# Antibody Fv substitutions against a Microviridae nonstructural protein

The target, a nonstructural protein from Microviridae sp., poses a mixed chemical problem. Its site combines nonpolar strand residues, a short loop with accessible backbone groups, and acidic helical residues, so a binder must cover hydrophobic surface while accommodating nearby polar groups. All structures here are modeled, and every binding effect is a prediction rather than a measurement.

Target sequence (possibly a single domain): MKLNAYTIFDVASGIYMRPFFSQADGQAIRGFKDIATDADHEVGKHPEDYTLFRVGSFNDTTGKMDGDELEKLATGLEMVAQDRQPTQADLKLATEG

Starting Fv: VH: QVQLKESGPGLVAPSQSLSITCTVSGFSITGQAMNWVRQPPGKGLEWLGMIVTKDYIHYNSALKSRLSISKDNSKSQVFLKMNSLHTDDTARYYCARRYYYGFNYWGQGTTLTVSS VL: DIQMTQSPASLSASVGETVTITCRASGNIYKRLAWYQQKQGKSPQLLVYYANKLADGVPSRFSGSGSGTQYSLKINSLQPEDFGSYYCQHLGGPPSTFGGGTKLEIK

The two are predicted to dock like this:
Amino acid sequence: MKLNAYTIFDVASGIYMRPFFSQADGQAIRGFKDIATDADHEVGKHPEDYTLFRVGSFNDTTGKMDGDELEKLATGLEMVAQDRQPTQADLKLATEG
Amino acid sequence: QVQLKESGPGLVAPSQSLSITCTVSGFSITGQAMNWVRQPPGKGLEWLGMIVTKDYIHYNSALKSRLSISKDNSKSQVFLKMNSLHTDDTARYYCARRYYYGFNYWGQGTTLTVSS
Amino acid sequence: DIQMTQSPASLSASVGETVTITCRASGNIYKRLAWYQQKQGKSPQLLVYYANKLADGVPSRFSGSGSGTQYSLKINSLQPEDFGSYYCQHLGGPPSTFGGGTKLEIK
């Protein structure tokens, strides 16, 4: 099975975290949201600094890892904003696309 | 050895556009936070913007409508474009890398004069 | 956006003195602050990162300190080569604003 490889970029330090792997972007985004909304996690303490990227793949049958161009999937601020329950006014302002 | 070198037109008329290129050697710019900073004569440093990927670009909010930053990872180049130049845009323009809570590598800078 | 207020704007001191330059942030920046030295006609050089860590090759007479909104750069036993301009910079999430600078002149 080919897994996607992900990392979290910390703009303050300019460093990428250790990569992690998941079958789909949705799983990675959900995991990132969990830590971005966790006040005890470094990402949750400074969500404005962190961005989730997809960076490649890992084949668990062959053991081969391939790198791809970095693709931005989500920011820590987006995850925190999604966790807030919207009002009707918020939905009106946010849904122009 | 790490080297960042800015090159630009030197002298430009008001209302025209600026293009400056930062050419990097000694490290890969892929995934790196590359920054532009300017300094008017006798004045302080002003951050202009940063690029990590084509989808991760930030600009100085006061200048955002006139700025465009891009890069070519394969050529090891970072680009700054600025439209609608004023004489107040006369400055030395630097590129720099953000690494570990600081800008640890700077180019020598290139001087732009906007002459009325 | 975080605003950085740096003081003093200029400072005169003698060789051997200790000087302190300060920066105040408009909000908590959680030690995401750097200090730079710039000699006349040269590019800025990183002195301190993450508020209190010395960059490679920086003499131990330089030190950074602070937390929250208040940060300082201290130069012990001032040397003639320390003459120049000094800048603080916020390095949290963009924008990465600079302080107004301090011109340090040797008496």

Numbering is sequential along each chain. Each trial is compared with the reference, the best design so far, which is initially the starting Fv.

## 1. Heavy-chain V52L

The predicted effect of V52L is neutral for binding. In CDR-H2, valine rests against target F9. Leucine keeps that contact and reaches target F53, while heavy-chain M50 loses contact with target V11. The exchange appears to bring no net benefit, and the reference stands.

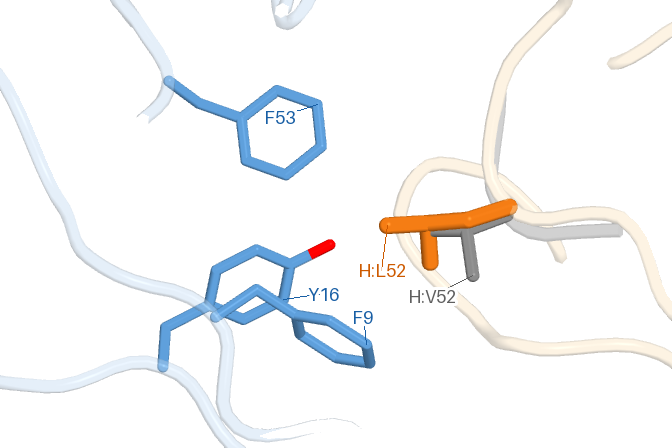
Heavy-chain V52L near target F9, Y16 and F53, with the old side chain gray, the new one orange and target residues blue. Throughout, dashed lines are the polar contacts of just the one model drawn; the discussion ignores those that don't recur across predictions.

## 2. Heavy-chain Y99S

Y99S is predicted to loosen the binder's grip sharply. This CDR-H3 tyrosine only grazes target S13, G14 and I15, yet the serine variant cannot be placed reliably. Such light contacts do not explain the loss, though the ring may support the loop's shape. Tyrosine stays.

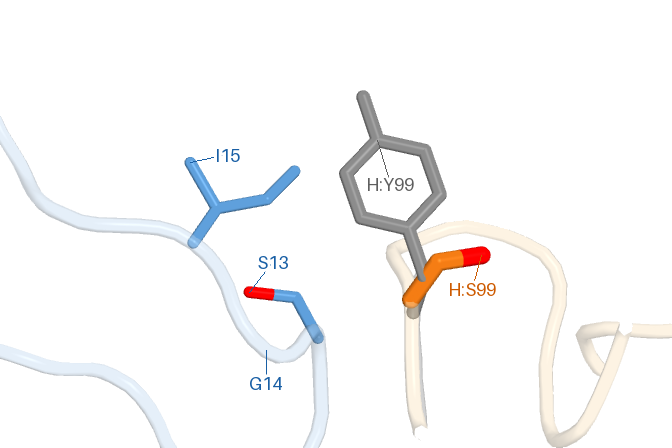
Heavy-chain Y99S, overlaid on the earlier pose, with target S13, G14 and I15.

## 3. Heavy-chain Y101I

The Y101I variant loses predicted affinity and is set aside. The CDR-H3 tyrosine lies against target A12 and S13 and forms a backbone-to-backbone hydrogen bond with A12. Isoleucine leaves the binding mode uncertain, perhaps because a branched chain cannot cover this loop as a flat ring does.

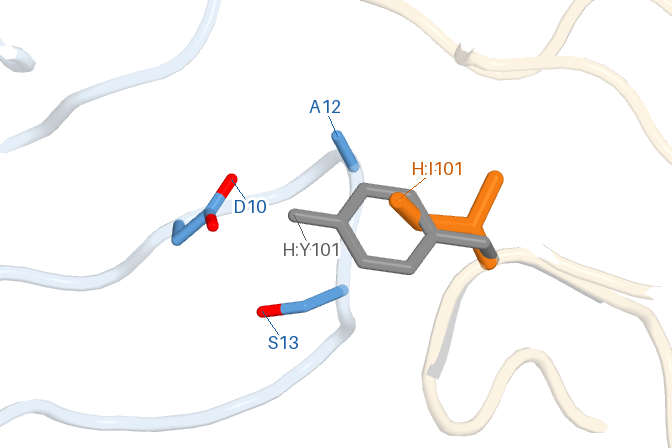
Heavy-chain Y101I near target D10, A12 and S13.

## 4. Heavy-chain Y101L

For predicted binding, Y101L is strongly detrimental. Leucine also gives no dependable model of the complex. With both aliphatic replacements faring poorly, hydrophobicity alone seems insufficient beside target A12 and S13. The tyrosine is retained, and its ring, its hydroxyl or both may matter.

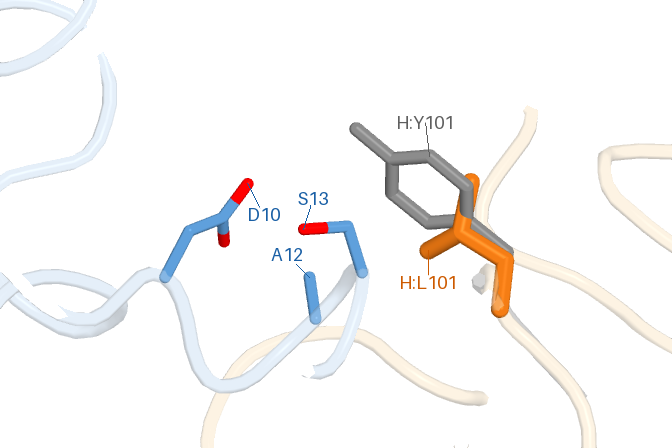
Heavy-chain Y101L near target D10, A12 and S13.

## 5. Light-chain P94L

The computed effect of P94L is neutral. Proline and leucine both contact target V11 from CDR-L3, suggesting that either nonpolar side chain serves. Elsewhere, heavy-chain R98 gains contact with target G14, and the backbone bond of heavy-chain Y101 shifts from target A12 to S13. The reference keeps proline.

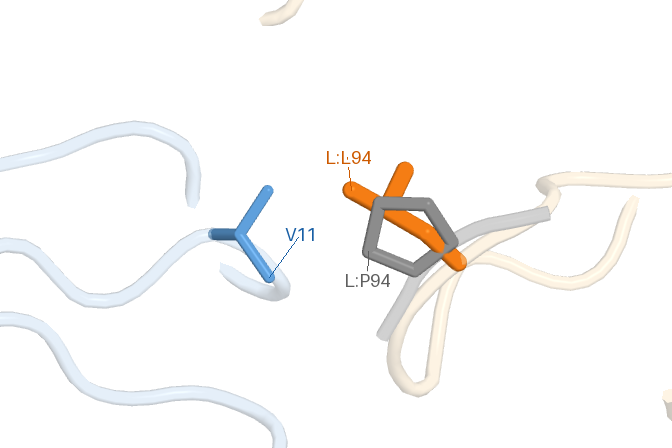
Light-chain P94L beside target V11.

## 6. Heavy-chain G31L

G31L greatly weakens the modeled hold on the target. The CDR-H1 glycine hydrogen-bonds through its backbone to target Y16, whereas the leucine variant has no well-defined placement. A side chain may hinder this close approach or disfavor the loop's conformation, and glycine remains.

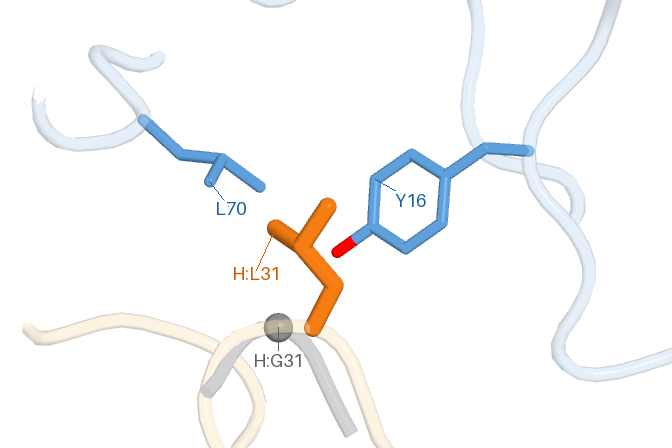
Heavy-chain G31L, overlaid on the earlier pose, with target Y16 and L70.

## 7. Light-chain R32N

The R32N variant loses much of its predicted affinity and is discarded. From CDR-L1, arginine forms salt bridges with target E42 and D49 and leans against target H46. Asparagine yields no trustworthy complex, probably because it lacks the charge and reach to engage these carboxylates.

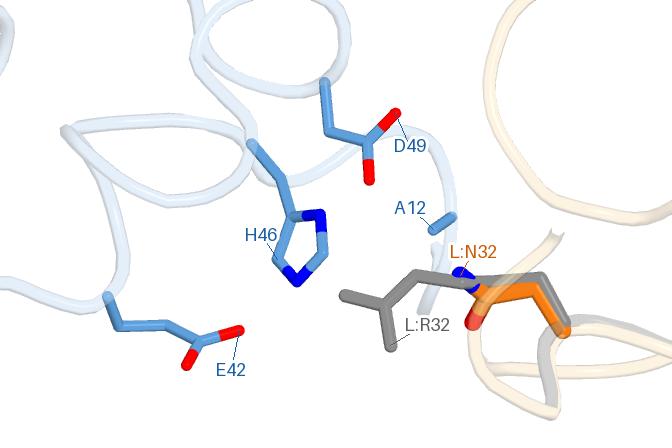
Light-chain R32N, overlaid on the earlier pose, with target A12, E42, H46 and D49.

## 8. Heavy-chain A33Y

In the prediction, A33Y is highly detrimental to binding. The CDR-H1 alanine just brushes target F9, and with tyrosine the binder's position becomes uncertain. The space here is probably too small for a ring, so alanine is kept.

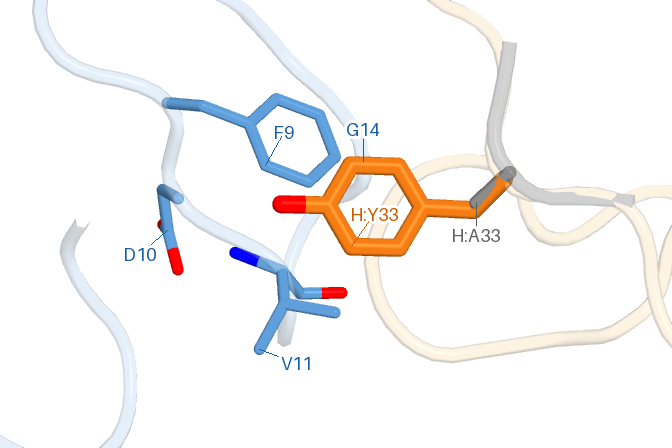
Heavy-chain A33Y, overlaid on the earlier pose, with target F9, D10, V11 and G14.

## 9. Heavy-chain V52D

The predicted effect of V52D is very unfavorable. Replacing the valine against target F9 with aspartate leaves no reliable binding mode. Since leucine is tolerated, the likely cause is the cost of burying a charge against an aromatic surface. The reference is unchanged.

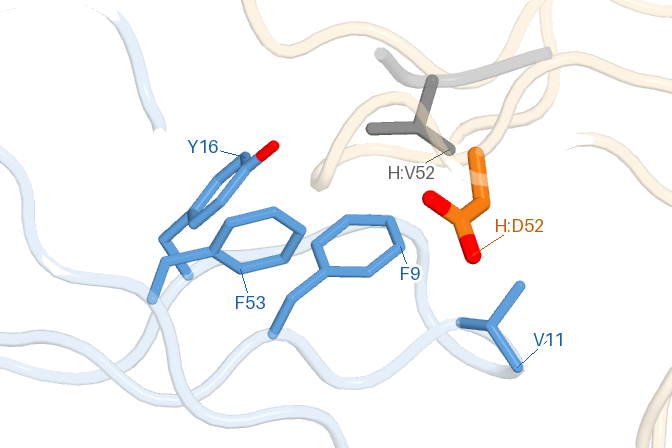
Heavy-chain V52D, overlaid on the earlier pose, with target F9, V11, Y16 and F53.

## 10. Light-chain G93S

G93S tightens the binder's predicted grip. The CDR-L3 glycine offers a backbone hydrogen bond to target D49. Serine preserves it and adds contact with target E48, plausibly because a small polar side chain suits this acidic edge. The variant becomes the reference.

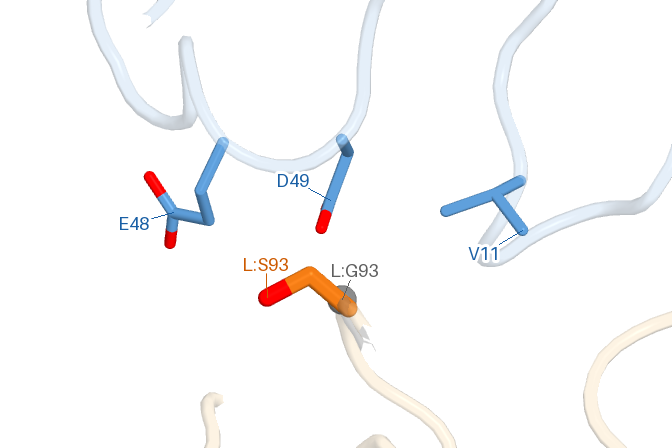
Light-chain G93S near target V11, E48 and D49.

## 11. Heavy-chain G31S

The G31S variant loses computed affinity and is not carried forward. Serine retains the backbone bond to target Y16 and adds contact with Y16 and target L70, so the contacts do not account for the loss. Together with G31L, this suggests that the loop favors glycine's compactness or conformational freedom.

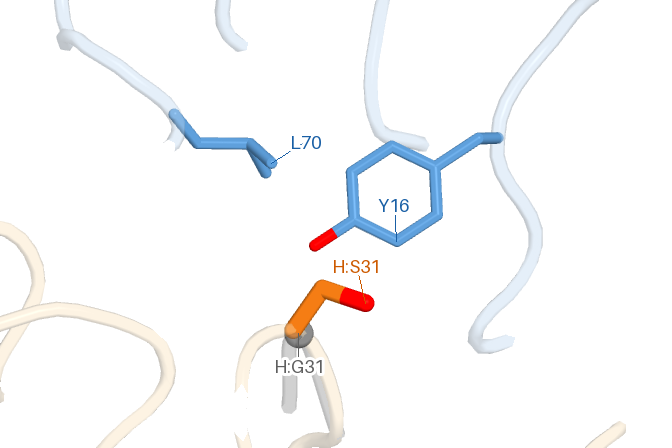
Heavy-chain G31S near target Y16 and L70.

## 12. Heavy-chain R98I

For predicted binding, R98I is beneficial, and it joins G93S in the reference. The CDR-H3 arginine contacts target V11 and hydrogen-bonds to its backbone, while isoleucine lies against target S13 and G14 instead. Heavy-chain Y99 now settles against target I15, and heavy-chain Y101 gains a hydrogen bond to target D10.

Heavy-chain M50, T53 and D55 lose packing against target V11, F53 and K72, respectively. A compact, uncharged side chain may seat CDR-H3 well enough to outweigh these losses.

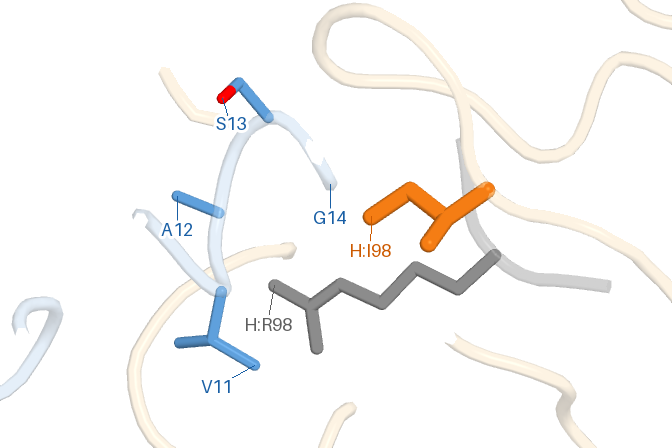
Heavy-chain R98I near target V11, A12, S13 and G14.

## 13. Light-chain R32Q

The modeled effect of R32Q is unfavorable. In the current reference, arginine touches target A12 and H46 and pairs with target E42 and D49. Glutamine keeps the A12 contact and hydrogen-bonds to D49, but loses H46 and the salt bridges. As with asparagine, a neutral amide appears to be a poor substitute for positive charge, and arginine stays.

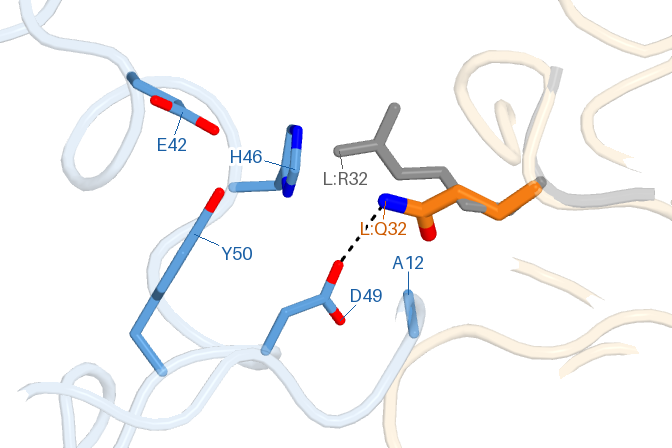
Light-chain R32Q near target A12, E42, H46, D49 and Y50.

## 14. Heavy-chain A33I

A33I is expected to loosen the grip considerably. Where alanine only skims target F9, isoleucine contacts target F9, V11 and G14. However, heavy-chain I98 loses target S13 and G14, and heavy-chain Y101 loses its bond to target D10. The added bulk seems to displace CDR-H3, consistent with the crowding inferred for A33Y. Alanine is retained.

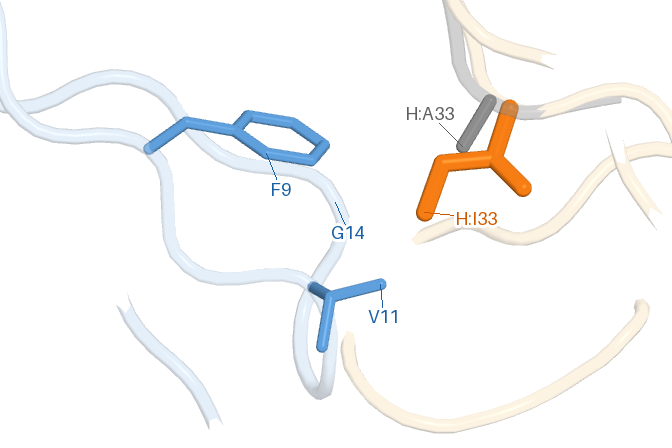
Heavy-chain A33I near target F9, V11 and G14.

## 15. Heavy-chain Y100N

The Y100N variant gains predicted affinity and becomes the reference. Both residues touch target I15 and form a backbone-to-backbone bond with target S13, so this CDR-H3 position apparently needs no ring. Heavy-chain D55 regains packing against target K72, while heavy-chain T53 loses target L70. These small shifts do not clearly explain the gain.

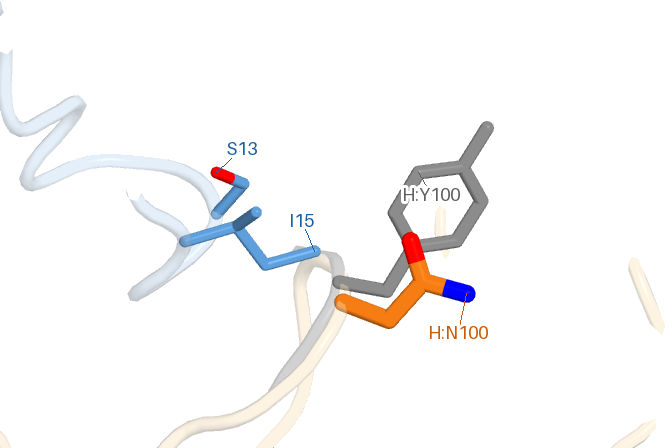
Heavy-chain Y100N near target S13 and I15.

## Final design and target preferences

The best design carries heavy-chain R98I+Y100N and light-chain G93S. It is predicted to bind far better than the starting Fv, with a confidently modeled interface.

Final Fv: VH: QVQLKESGPGLVAPSQSLSITCTVSGFSITGQAMNWVRQPPGKGLEWLGMIVTKDYIHYNSALKSRLSISKDNSKSQVFLKMNSLHTDDTARYYCARIYNYGFNYWGQGTTLTVSS VL: DIQMTQSPASLSASVGETVTITCRASGNIYKRLAWYQQKQGKSPQLLVYYANKLADGVPSRFSGSGSGTQYSLKINSLQPEDFGSYYCQHLGSPPSTFGGGTKLEIK

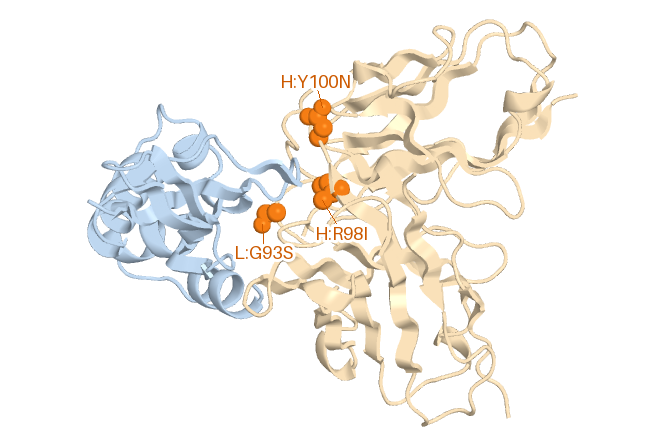
The final complex, with the target pale blue, the binder pale orange and side chains that differ from the start as orange spheres.

Along the target stretch from D10 to I15, the predictions favor a close-fitting CDR-H3: nonpolar heavy-chain I98, tyrosines at 99 and 101, and the smaller N100, with backbone bonds to target S13. The aromatic patch at target F9 and F53 suits valine or leucine at heavy-chain 52, alongside the untested heavy-chain Y56. Target V11 accepts proline or leucine at light-chain 94. The acidic region favors a long, positive side chain at light-chain 32 for target E42 and D49, and serine at light-chain 93, which in the final model also hydrogen-bonds to the backbone of target E48.

The predictions disfavor enlarging heavy-chain G31 or A33, even when that adds contacts. They also argue against negative charge at heavy-chain 52, neutral amides at light-chain 32, serine at heavy-chain 99 and aliphatic replacements at heavy-chain 101.